# Reading a minibinder's interface with an acyl-CoA thioester hydrolase

The surface this binder covers is a patch of strands and loops on an acyl-CoA thioester hydrolase from Pseudomonadota, where nonpolar side chains sit among charged ones. All structures and binding effects here come from evaluating computer models, and none is measured.

Target sequence: MPQAPNWDRPAPFTMDFSVNSSHIDGIGHVNNAVYVDWCQQAGWSHSLALDLNLEDYRRLDAAMVIRRADYDYILSAYVGQECVMGTWLTASDGKLIMERQFQLQRKIDGKTLLRATWQLVSVRMSNGKPRRMPPEFIHRYGQAVVSTPQQF

Starting binder: SFRRYLYIFMSMASNADDDDKEILLEIAEDFLAEHGKDLSAEDREALEQFIRRLRQALEKARN

Folding the sequences together gives this model.
Amino acid sequence: MPQAPNWDRPAPFTMDFSVNSSHIDGIGHVNNAVYVDWCQQAGWSHSLALDLNLEDYRRLDAAMVIRRADYDYILSAYVGQECVMGTWLTASDGKLIMERQFQLQRKIDGKTLLRATWQLVSVRMSNGKPRRMPPEFIHRYGQAVVSTPQQF
Amino acid sequence: SFRRYLYIFMSMASNADDDDKEILLEIAEDFLAEHGKDLSAEDREALEQFIRRLRQALEKARN
């Protein structure tokens, strides 16, 4: 039977990933770039689940974009393994900056394969320059933050 | 922590053009107004110094 998830924080948004041969590098492991892409997919899927899609971004002329990302590659993954990505919004100032964390676990044994942290900045979609979060971002993303909105 | 938050702003400001500095200043001033009483004396002073430095940089840029 699969191990119960051992998430770093309660109530992650989760997304499943299967390792196939296209993910494997010349060493025989999942390419680290694949993990980065899975983080991007999970982060975007979380936005969609919060009712913020690309049309909303265009209408608001706003996006949350990565300023800095840190990836800790802990264990390798191999063809045929099933993984689950968990992600949390861990901080927001309700103005400009959010933080997001990721934890990727292998389903069969519950071991953590990767941890990651993003620093996100609100920008105008039209020119990429910093802009104050529109109220819709404050509301939608803010309700998902797993710590108090005032704290970093 | 507040220190980590302030360091994000400081890092962004060090490479920011004047337009971006103006946005950072506005947000820092709002944070001080909204949360300044909840900060330690040391943290409040650090934020106030950051705000003063941004104002000075923007004032200089107008000359």
């Amino acid at each position: 039977m699969p191990q119960a998830p051992n998430w770093d924080r309660p109530a992650p948004f989760t997304m499943d990933f299967s390792v196939n041969s296209s993910h494997i590098d010349g060493i025989g492991h999942v390419n680290n770039a694949v993990y980065v892409d899975w983080c991007q997919q999970a982060g975007w899927s979380h936005s969609l689940a919060l009712d913020l899609n690309l049309e909303d971004y265009r209408r608001l002329d706003a996006a949350m974009v990565i300023r800095r990302a840190d990836y800790d590659y802990i264990l390798s993954a191999y063809v045929g393994q099933e993984c689950v990505m968990g992600t949390w919004l861990t901080a927001s100032d309700g103005k400009l900056i959010m933080e997001r964390q990721f934890q990727l676990q292998r389903k069969i044994d519950g071991k953590t394969l990767l941890r990651a942290t993003w620093q996100l900045v609100s920008v105008r979609m039209s020119n990429g320059k910093p802009r104050r979060m529109p109220p819709e971002f404050i509301h939608r993303y803010g309700q998902a933050v797993v710590s108090t909105p005032q704290q970093f | 922590s507040f220190r980590r938050y302030l360091y994000i702003f400081m890092s962004m400001a060090s490479n920011a053009d004047d337009d971006d500095k103006e946005i950072l200043l506005e947000i820092a001033e709002d944070f001080l107004a909204e949360h300044g009483k909840d900060l330690s004396a040391e943290d409040r002073e650090a934020l106030e110094q950051f705000i003063r430095r941004l104002r000075q940089a923007l004032e200089k840029a107008r000359n």

The binder has 63 residues, so anything numbered higher belongs to the target. Its first helix lies across L96, I97 and V121, while its second helix and the connecting loop present acidic groups to K95, K129 and R132. Each round modifies the running best and is compared with it.

## Helix 1 and the central patch

Round 1 is F9→Y, where the phenylalanine rests against L96 and I97. The predicted affinity improves on the starting design, so Y9 carries forward. Tyrosine keeps both contacts and adds a hydrogen bond to D93, probably the source of the gain. Nearby, Y5 trades its original D93 bond for backbone bonds to S92 and D93.

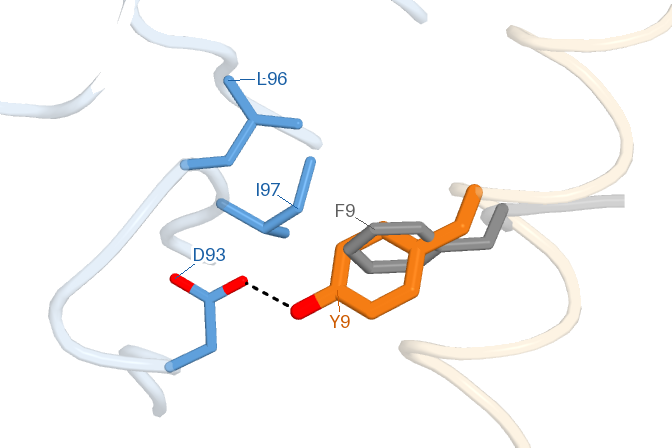
F9→Y beside D93, L96 and I97, with the old side chain gray, the new one orange and target residues blue. In every panel, a dashed line is a polar contact in that particular model; the discussion ignores those that don't recur across predictions.

Round 2 tries Y5→R. Besides those backbone bonds, the tyrosine bonds to Q151 and lies against S92, D93 and I97. Binding is computed to be weaker. Arginine still touches D93 and I97 but loses the hydrogen bonds and forms no salt bridge. A flexible, charged chain seems a poor stand-in for the ring.

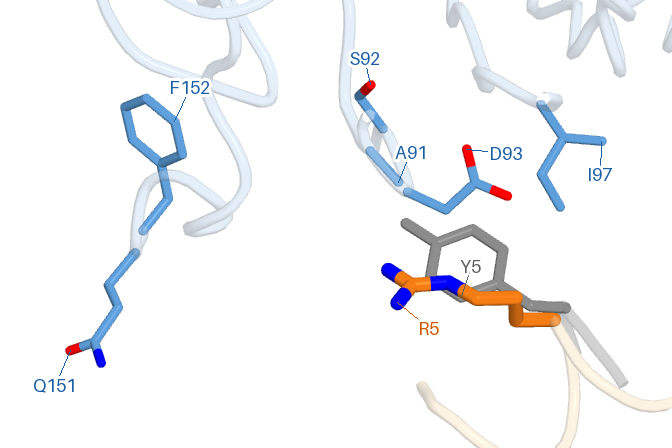
Y5→R among A91, S92, D93, I97, Q151 and F152.

Round 3, M12→I, replaces a methionine that reaches R67, L96, V121 and P130. This is expected to weaken the complex. Isoleucine retains only R67 and V121, suggesting that a shorter, branched chain cannot span the patch.

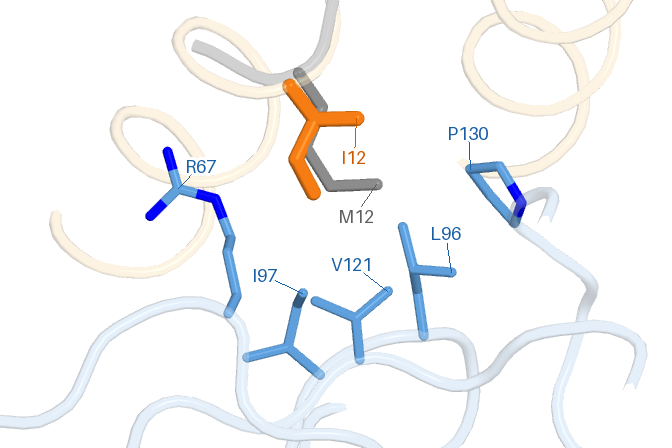
M12→I with R67, L96, I97, V121 and P130.

## The charged rim and helix 2

Round 4 combines R4→Q and D30→Y, at residues that form salt bridges with E99 and R132, respectively. In the prediction, the pair hurts binding badly. No reliable bound arrangement emerges. Removing both charge pairs is a plausible cause, though their shares cannot be separated.

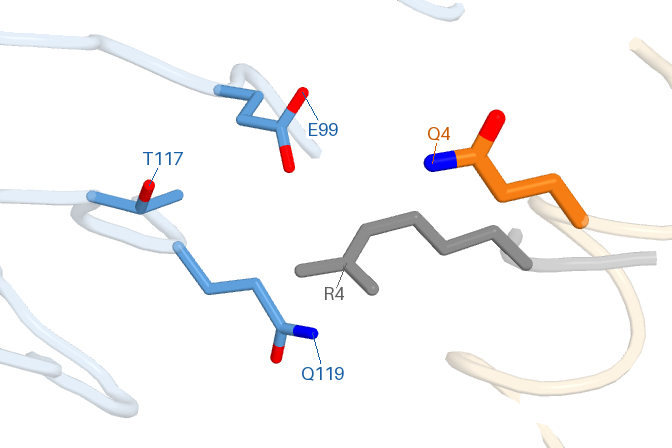
R4→Q near E99, T117 and Q119.

Round 5 makes I23→W, where isoleucine only grazes P130 and R132. After this substitution, the predicted affinity is lower. Tryptophan does reach L96, R131 and R132, and new contacts appear elsewhere, but Y5 loses its backbone bonds to S92 and D93. Accommodating the large ring may disturb the fit of helix 1.

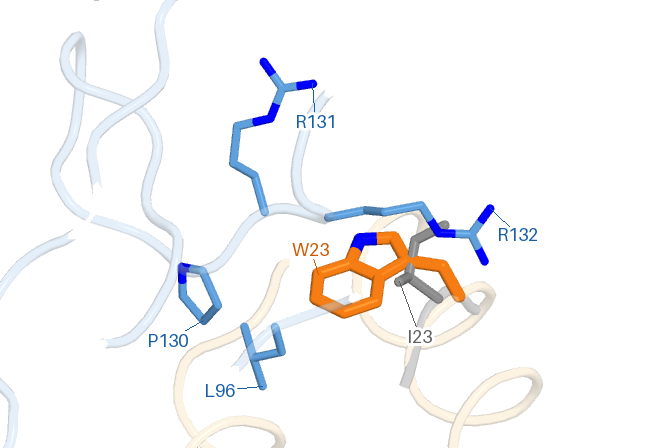
I23→W near L96, P130, R131 and R132, with the old binder overlaid on the new pose.

Round 6 is I27→Q, at a side chain nestled against K95, L96 and R132. The variant's modelled binding is impaired. Its placement is too uncertain to read contacts from, but a polar amide likely suits L96 and the hydrocarbon stems of the basic residues less well.

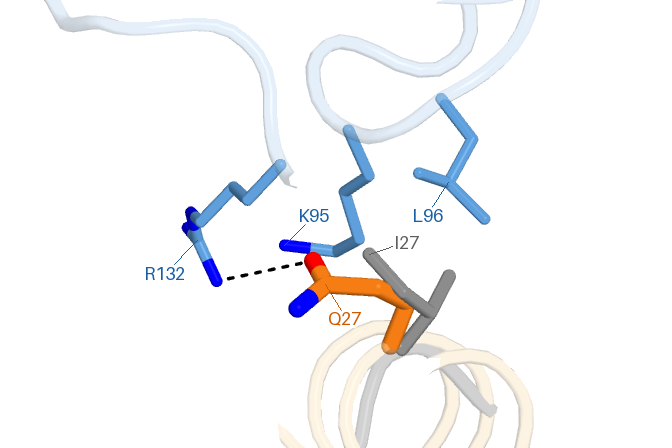
I27→Q beside K95, L96 and R132.

## The S92 and V121 sides of the patch

Round 7 brings together Y5→M, M12→T and A33→R. Y5 sits against S92, D93 and I97, M12 spans L96 to P130, and A33 has no consistent target contact. Predicted affinity declines from the running best. The model offers no dependable pose, so losing the ring and shortening residue 12 remain only suspects.

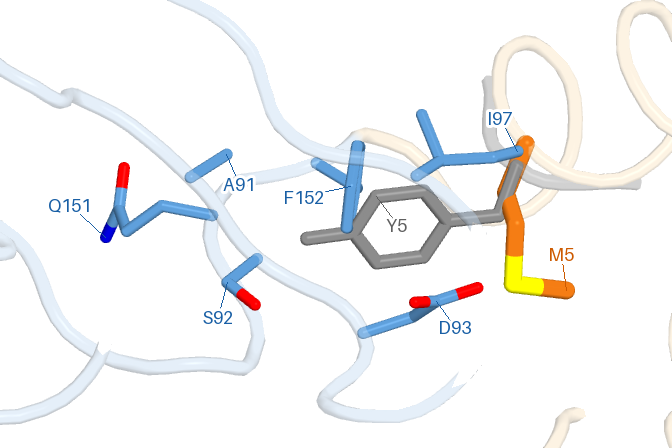
Y5→M with A91, S92, D93, I97, Q151 and F152.

Round 8 pairs Y5→K, again replacing the hydrogen-bonded ring, with D17→E, where aspartate forms a salt bridge to K129. The computed result is weaker binding. E17 preserves that bridge and D19 adds another, while K5 keeps only D93 and I97. The resemblance to round 2 points toward lysine, although it is not tested alone.

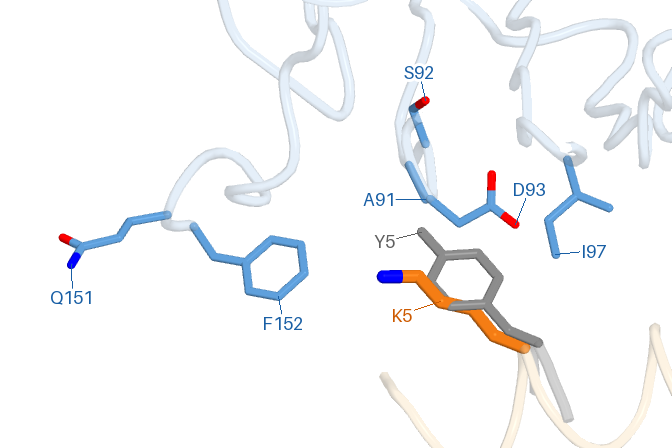
Y5→K among A91, S92, D93, I97, Q151 and F152.

Round 9, Y5→F, removes just the hydroxyl from the residue that bonds to S92, D93 and Q151. It is expected to strengthen the complex, and F5 joins the running best. The ring contacts A91 as well as S92, D93 and I97, despite losing the hydrogen bonds, and a bridge from E26 to R132 also disappears. Apparently, nonpolar aromatic packing matters more here than those bonds.

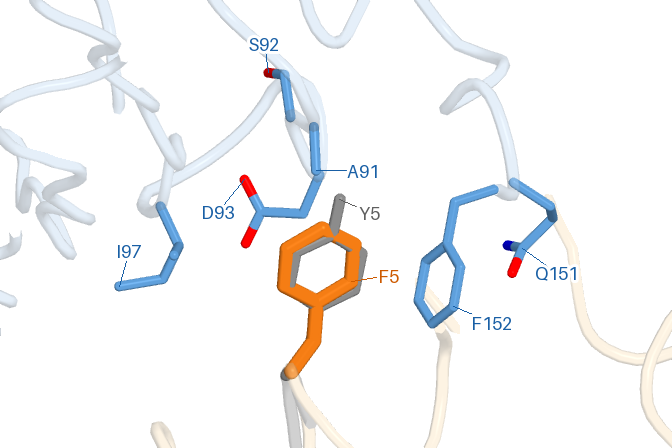
Y5→F with A91, S92, D93, I97, Q151 and F152.

Round 10 applies I8→Y, M12→V and D20→A. I8 touches I97 and Q119, M12 covers R67, L96, V121 and P130, and D20 pairs with K129 beside P130. Together they are predicted to hurt binding. Y8 gains no new partners, while V12 and A20 each touch only P130. Valine's short reach echoes round 3, but the other substitutions may contribute.

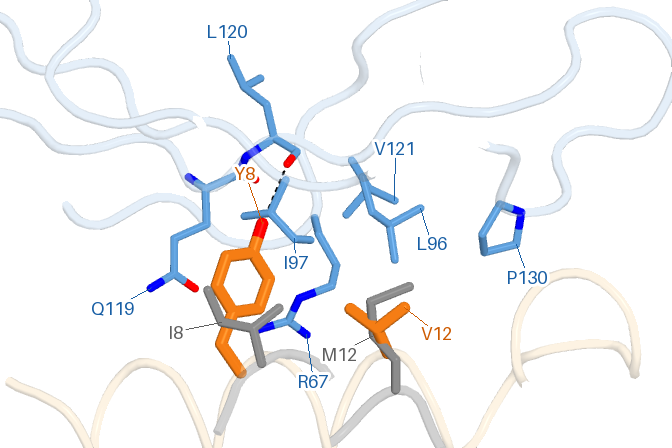
I8→Y and M12→V near R67, L96, I97, Q119, V121 and P130.

## The basic loop and the face around A91

Round 11 makes N15→E, D19→E and E26→D. N15 has no lasting target contact, while D19 and E26 merely brush K129 and R132, respectively. Afterward, the predicted affinity is higher, and all three are kept. D26 makes a salt bridge and a backbone hydrogen bond with R132, E19 leans on K129, and E15 stays unengaged. Better-placed acids may explain the gain, but no single substitution can take credit.

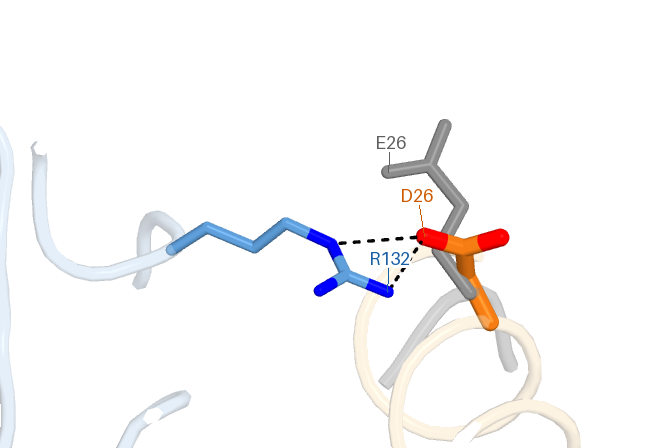
E26→D next to R132.

Round 12 tries F5→R with M10→Q. F5 covers A91, S92, D93 and I97, whereas M10 makes no steady contact. In the model, binding is severely impaired. R5 touches only D93 and Q10 remains off the target, making the lost ring the likelier cause.

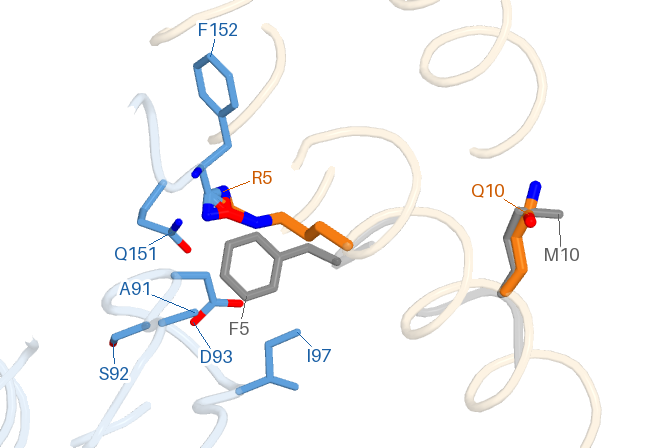
F5→R and M10→Q, shown with A91, S92, D93, I97, Q151 and F152.

Round 13 combines F5→Y, at that same ring site, with D20→E and E34→Y, whose original acids pair with K129 and K95. Predicted affinity falls below the running best. Both bridges vanish, though D30 picks up K95. Y5 bonds to the S92 backbone but loses A91, so the reversal of round 9 and the lost bridges could all matter.

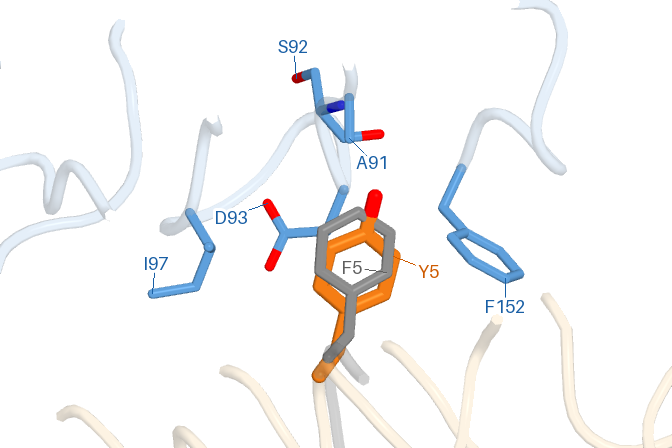
F5→Y beside A91, S92, D93, I97 and F152.

Round 14 is I23→E, where isoleucine now just skims P130. Computed binding is essentially unaltered, so the running best stays. E23 contacts R131 and bonds to the R132 backbone, while D26 loses its own backbone hydrogen bond with R132. The exchange may simply cancel out.

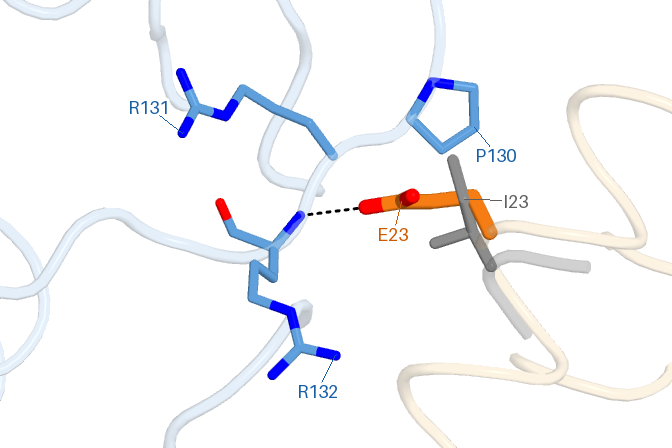
I23→E near P130, R131 and R132.

Round 15 makes F5→R alone, taking the ring off A91, S92, D93 and I97. This is expected to weaken the complex greatly. Arginine bonds to the S92 backbone and touches D93, but leaves A91 and I97. It is therefore enough to account for a loss like that in round 12, probably through missing nonpolar contact.

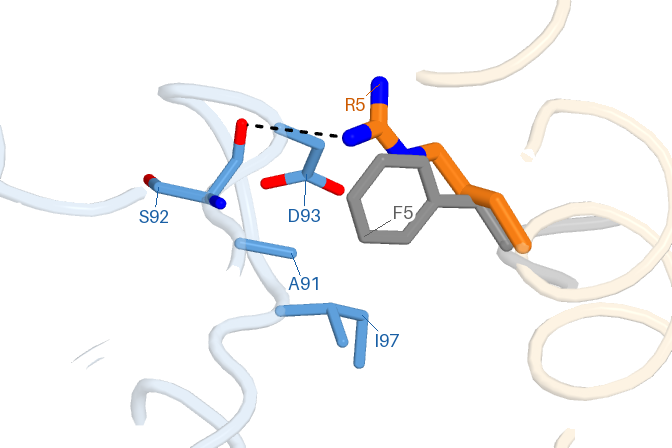
F5→R with A91, S92, D93 and I97.

Round 16 couples D20→G with I23→E. D20 bridges to K129 and rests on P130, which I23 hardly reaches. The pair helps predicted binding and becomes the running best. G20 gives up the bridge, but E23 and L24 now settle against P130, with E23 again replacing D26 in bonding with R132. Since I23→E alone is neutral, glycine appears to make the difference in this setting, perhaps by letting helix 2 sit closer.

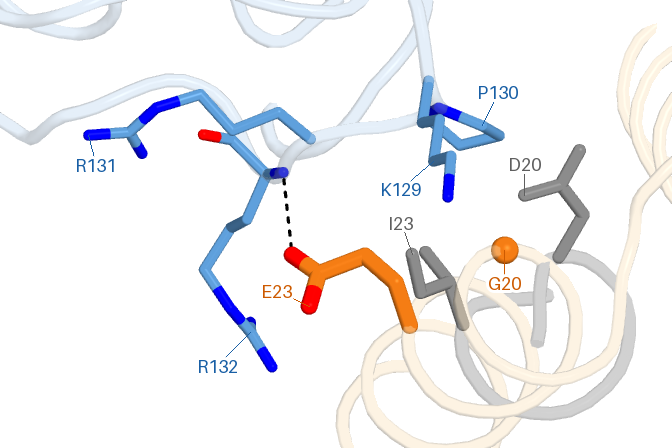
D20→G and I23→E beside K129, P130, R131 and R132.

## The hydrophobic contacts of both helices

Round 17 introduces F5→R, M12→I and L32→M. F5 occupies its site by A91 and I97, M12 touches L96, V121 and P130, and L32 has no regular target partner. With these substitutions, the predicted affinity is far lower. R5 moves to Q150 and F152, I12 exchanges L96 for R67, and M32 stays unengaged. R4, L24 and H35 also lose contacts. The first two substitutions are each unfavorable alone and likely explain the drop.

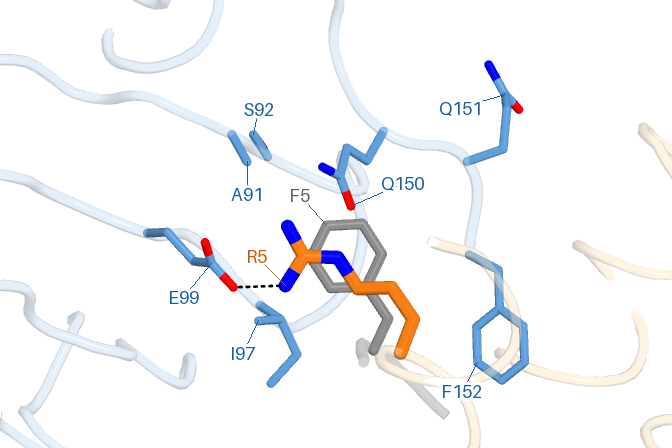
F5→R near A91, S92, I97, E99, Q150 and F152.

Round 18 makes F5→Y, S11→D and I27→E. F5 lies on the patch from A91 to I97, S11 hydrogen-bonds to R67, and I27 sits against K95, L96 and R132. Modelled binding is strongly impaired. The binder shifts: Y5 moves toward E99, D11 scarcely meets R67, and Y9 loses D93 and I97. E27 gains salt bridges to K95 and R132 but leaves L96. The new charge pairs seem unable to offset the disrupted packing, though no substitution is isolated.

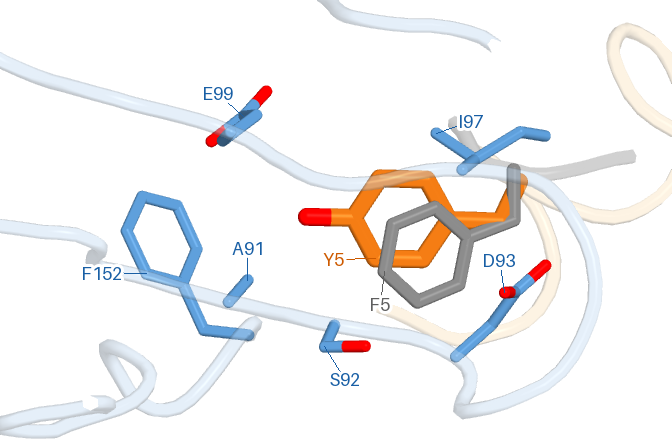
F5→Y with A91, S92, D93, I97, E99 and F152.

## The interface as a whole

The best design is the one from round 16, carrying Y5→F, F9→Y, N15→E, D19→E, D20→G, I23→E and E26→D. Its interface is modelled with confidence, and it is predicted to bind far better than the start.

Final binder: SFRRFLYIYMSMASEADDEGKEELLDIAEDFLAEHGKDLSAEDREALEQFIRRLRQALEKARN

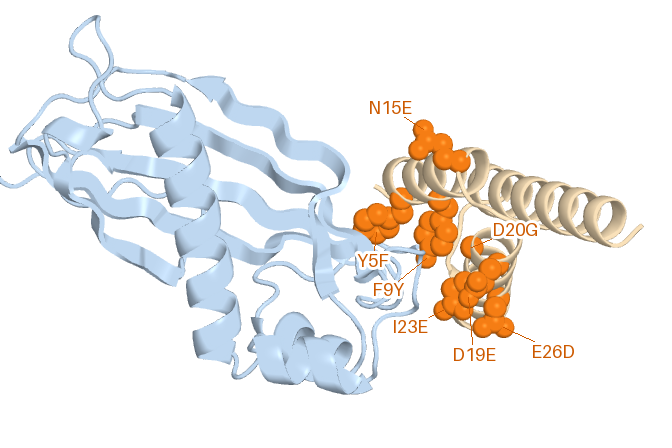
The final complex, with the target pale blue, the binder pale orange and side chains that differ from the start as orange spheres.

The predictions favor a hydrophobic center. That means phenylalanine at binder position 5 against A91 and I97, tyrosine at 9 to cover L96 and I97 while bonding to D93, a long methionine at 12, and nonpolar isoleucine at 27.

Around that center, they favor complementary charges: R4 facing E99, acids at 17 and 19 facing K129, acids at 26 and 30 facing R132, and E34 facing K95. The evidence for these comes from modelled contacts and grouped substitutions, so their individual worth is less certain. Near P130, glycine at 20 works well alongside glutamate at 23.

The models argue against basic residues at 5, shorter branched ones at 12, tryptophan at 23 and polar replacements at 27, and against adding a hydrogen bond or salt bridge at the expense of the central packing.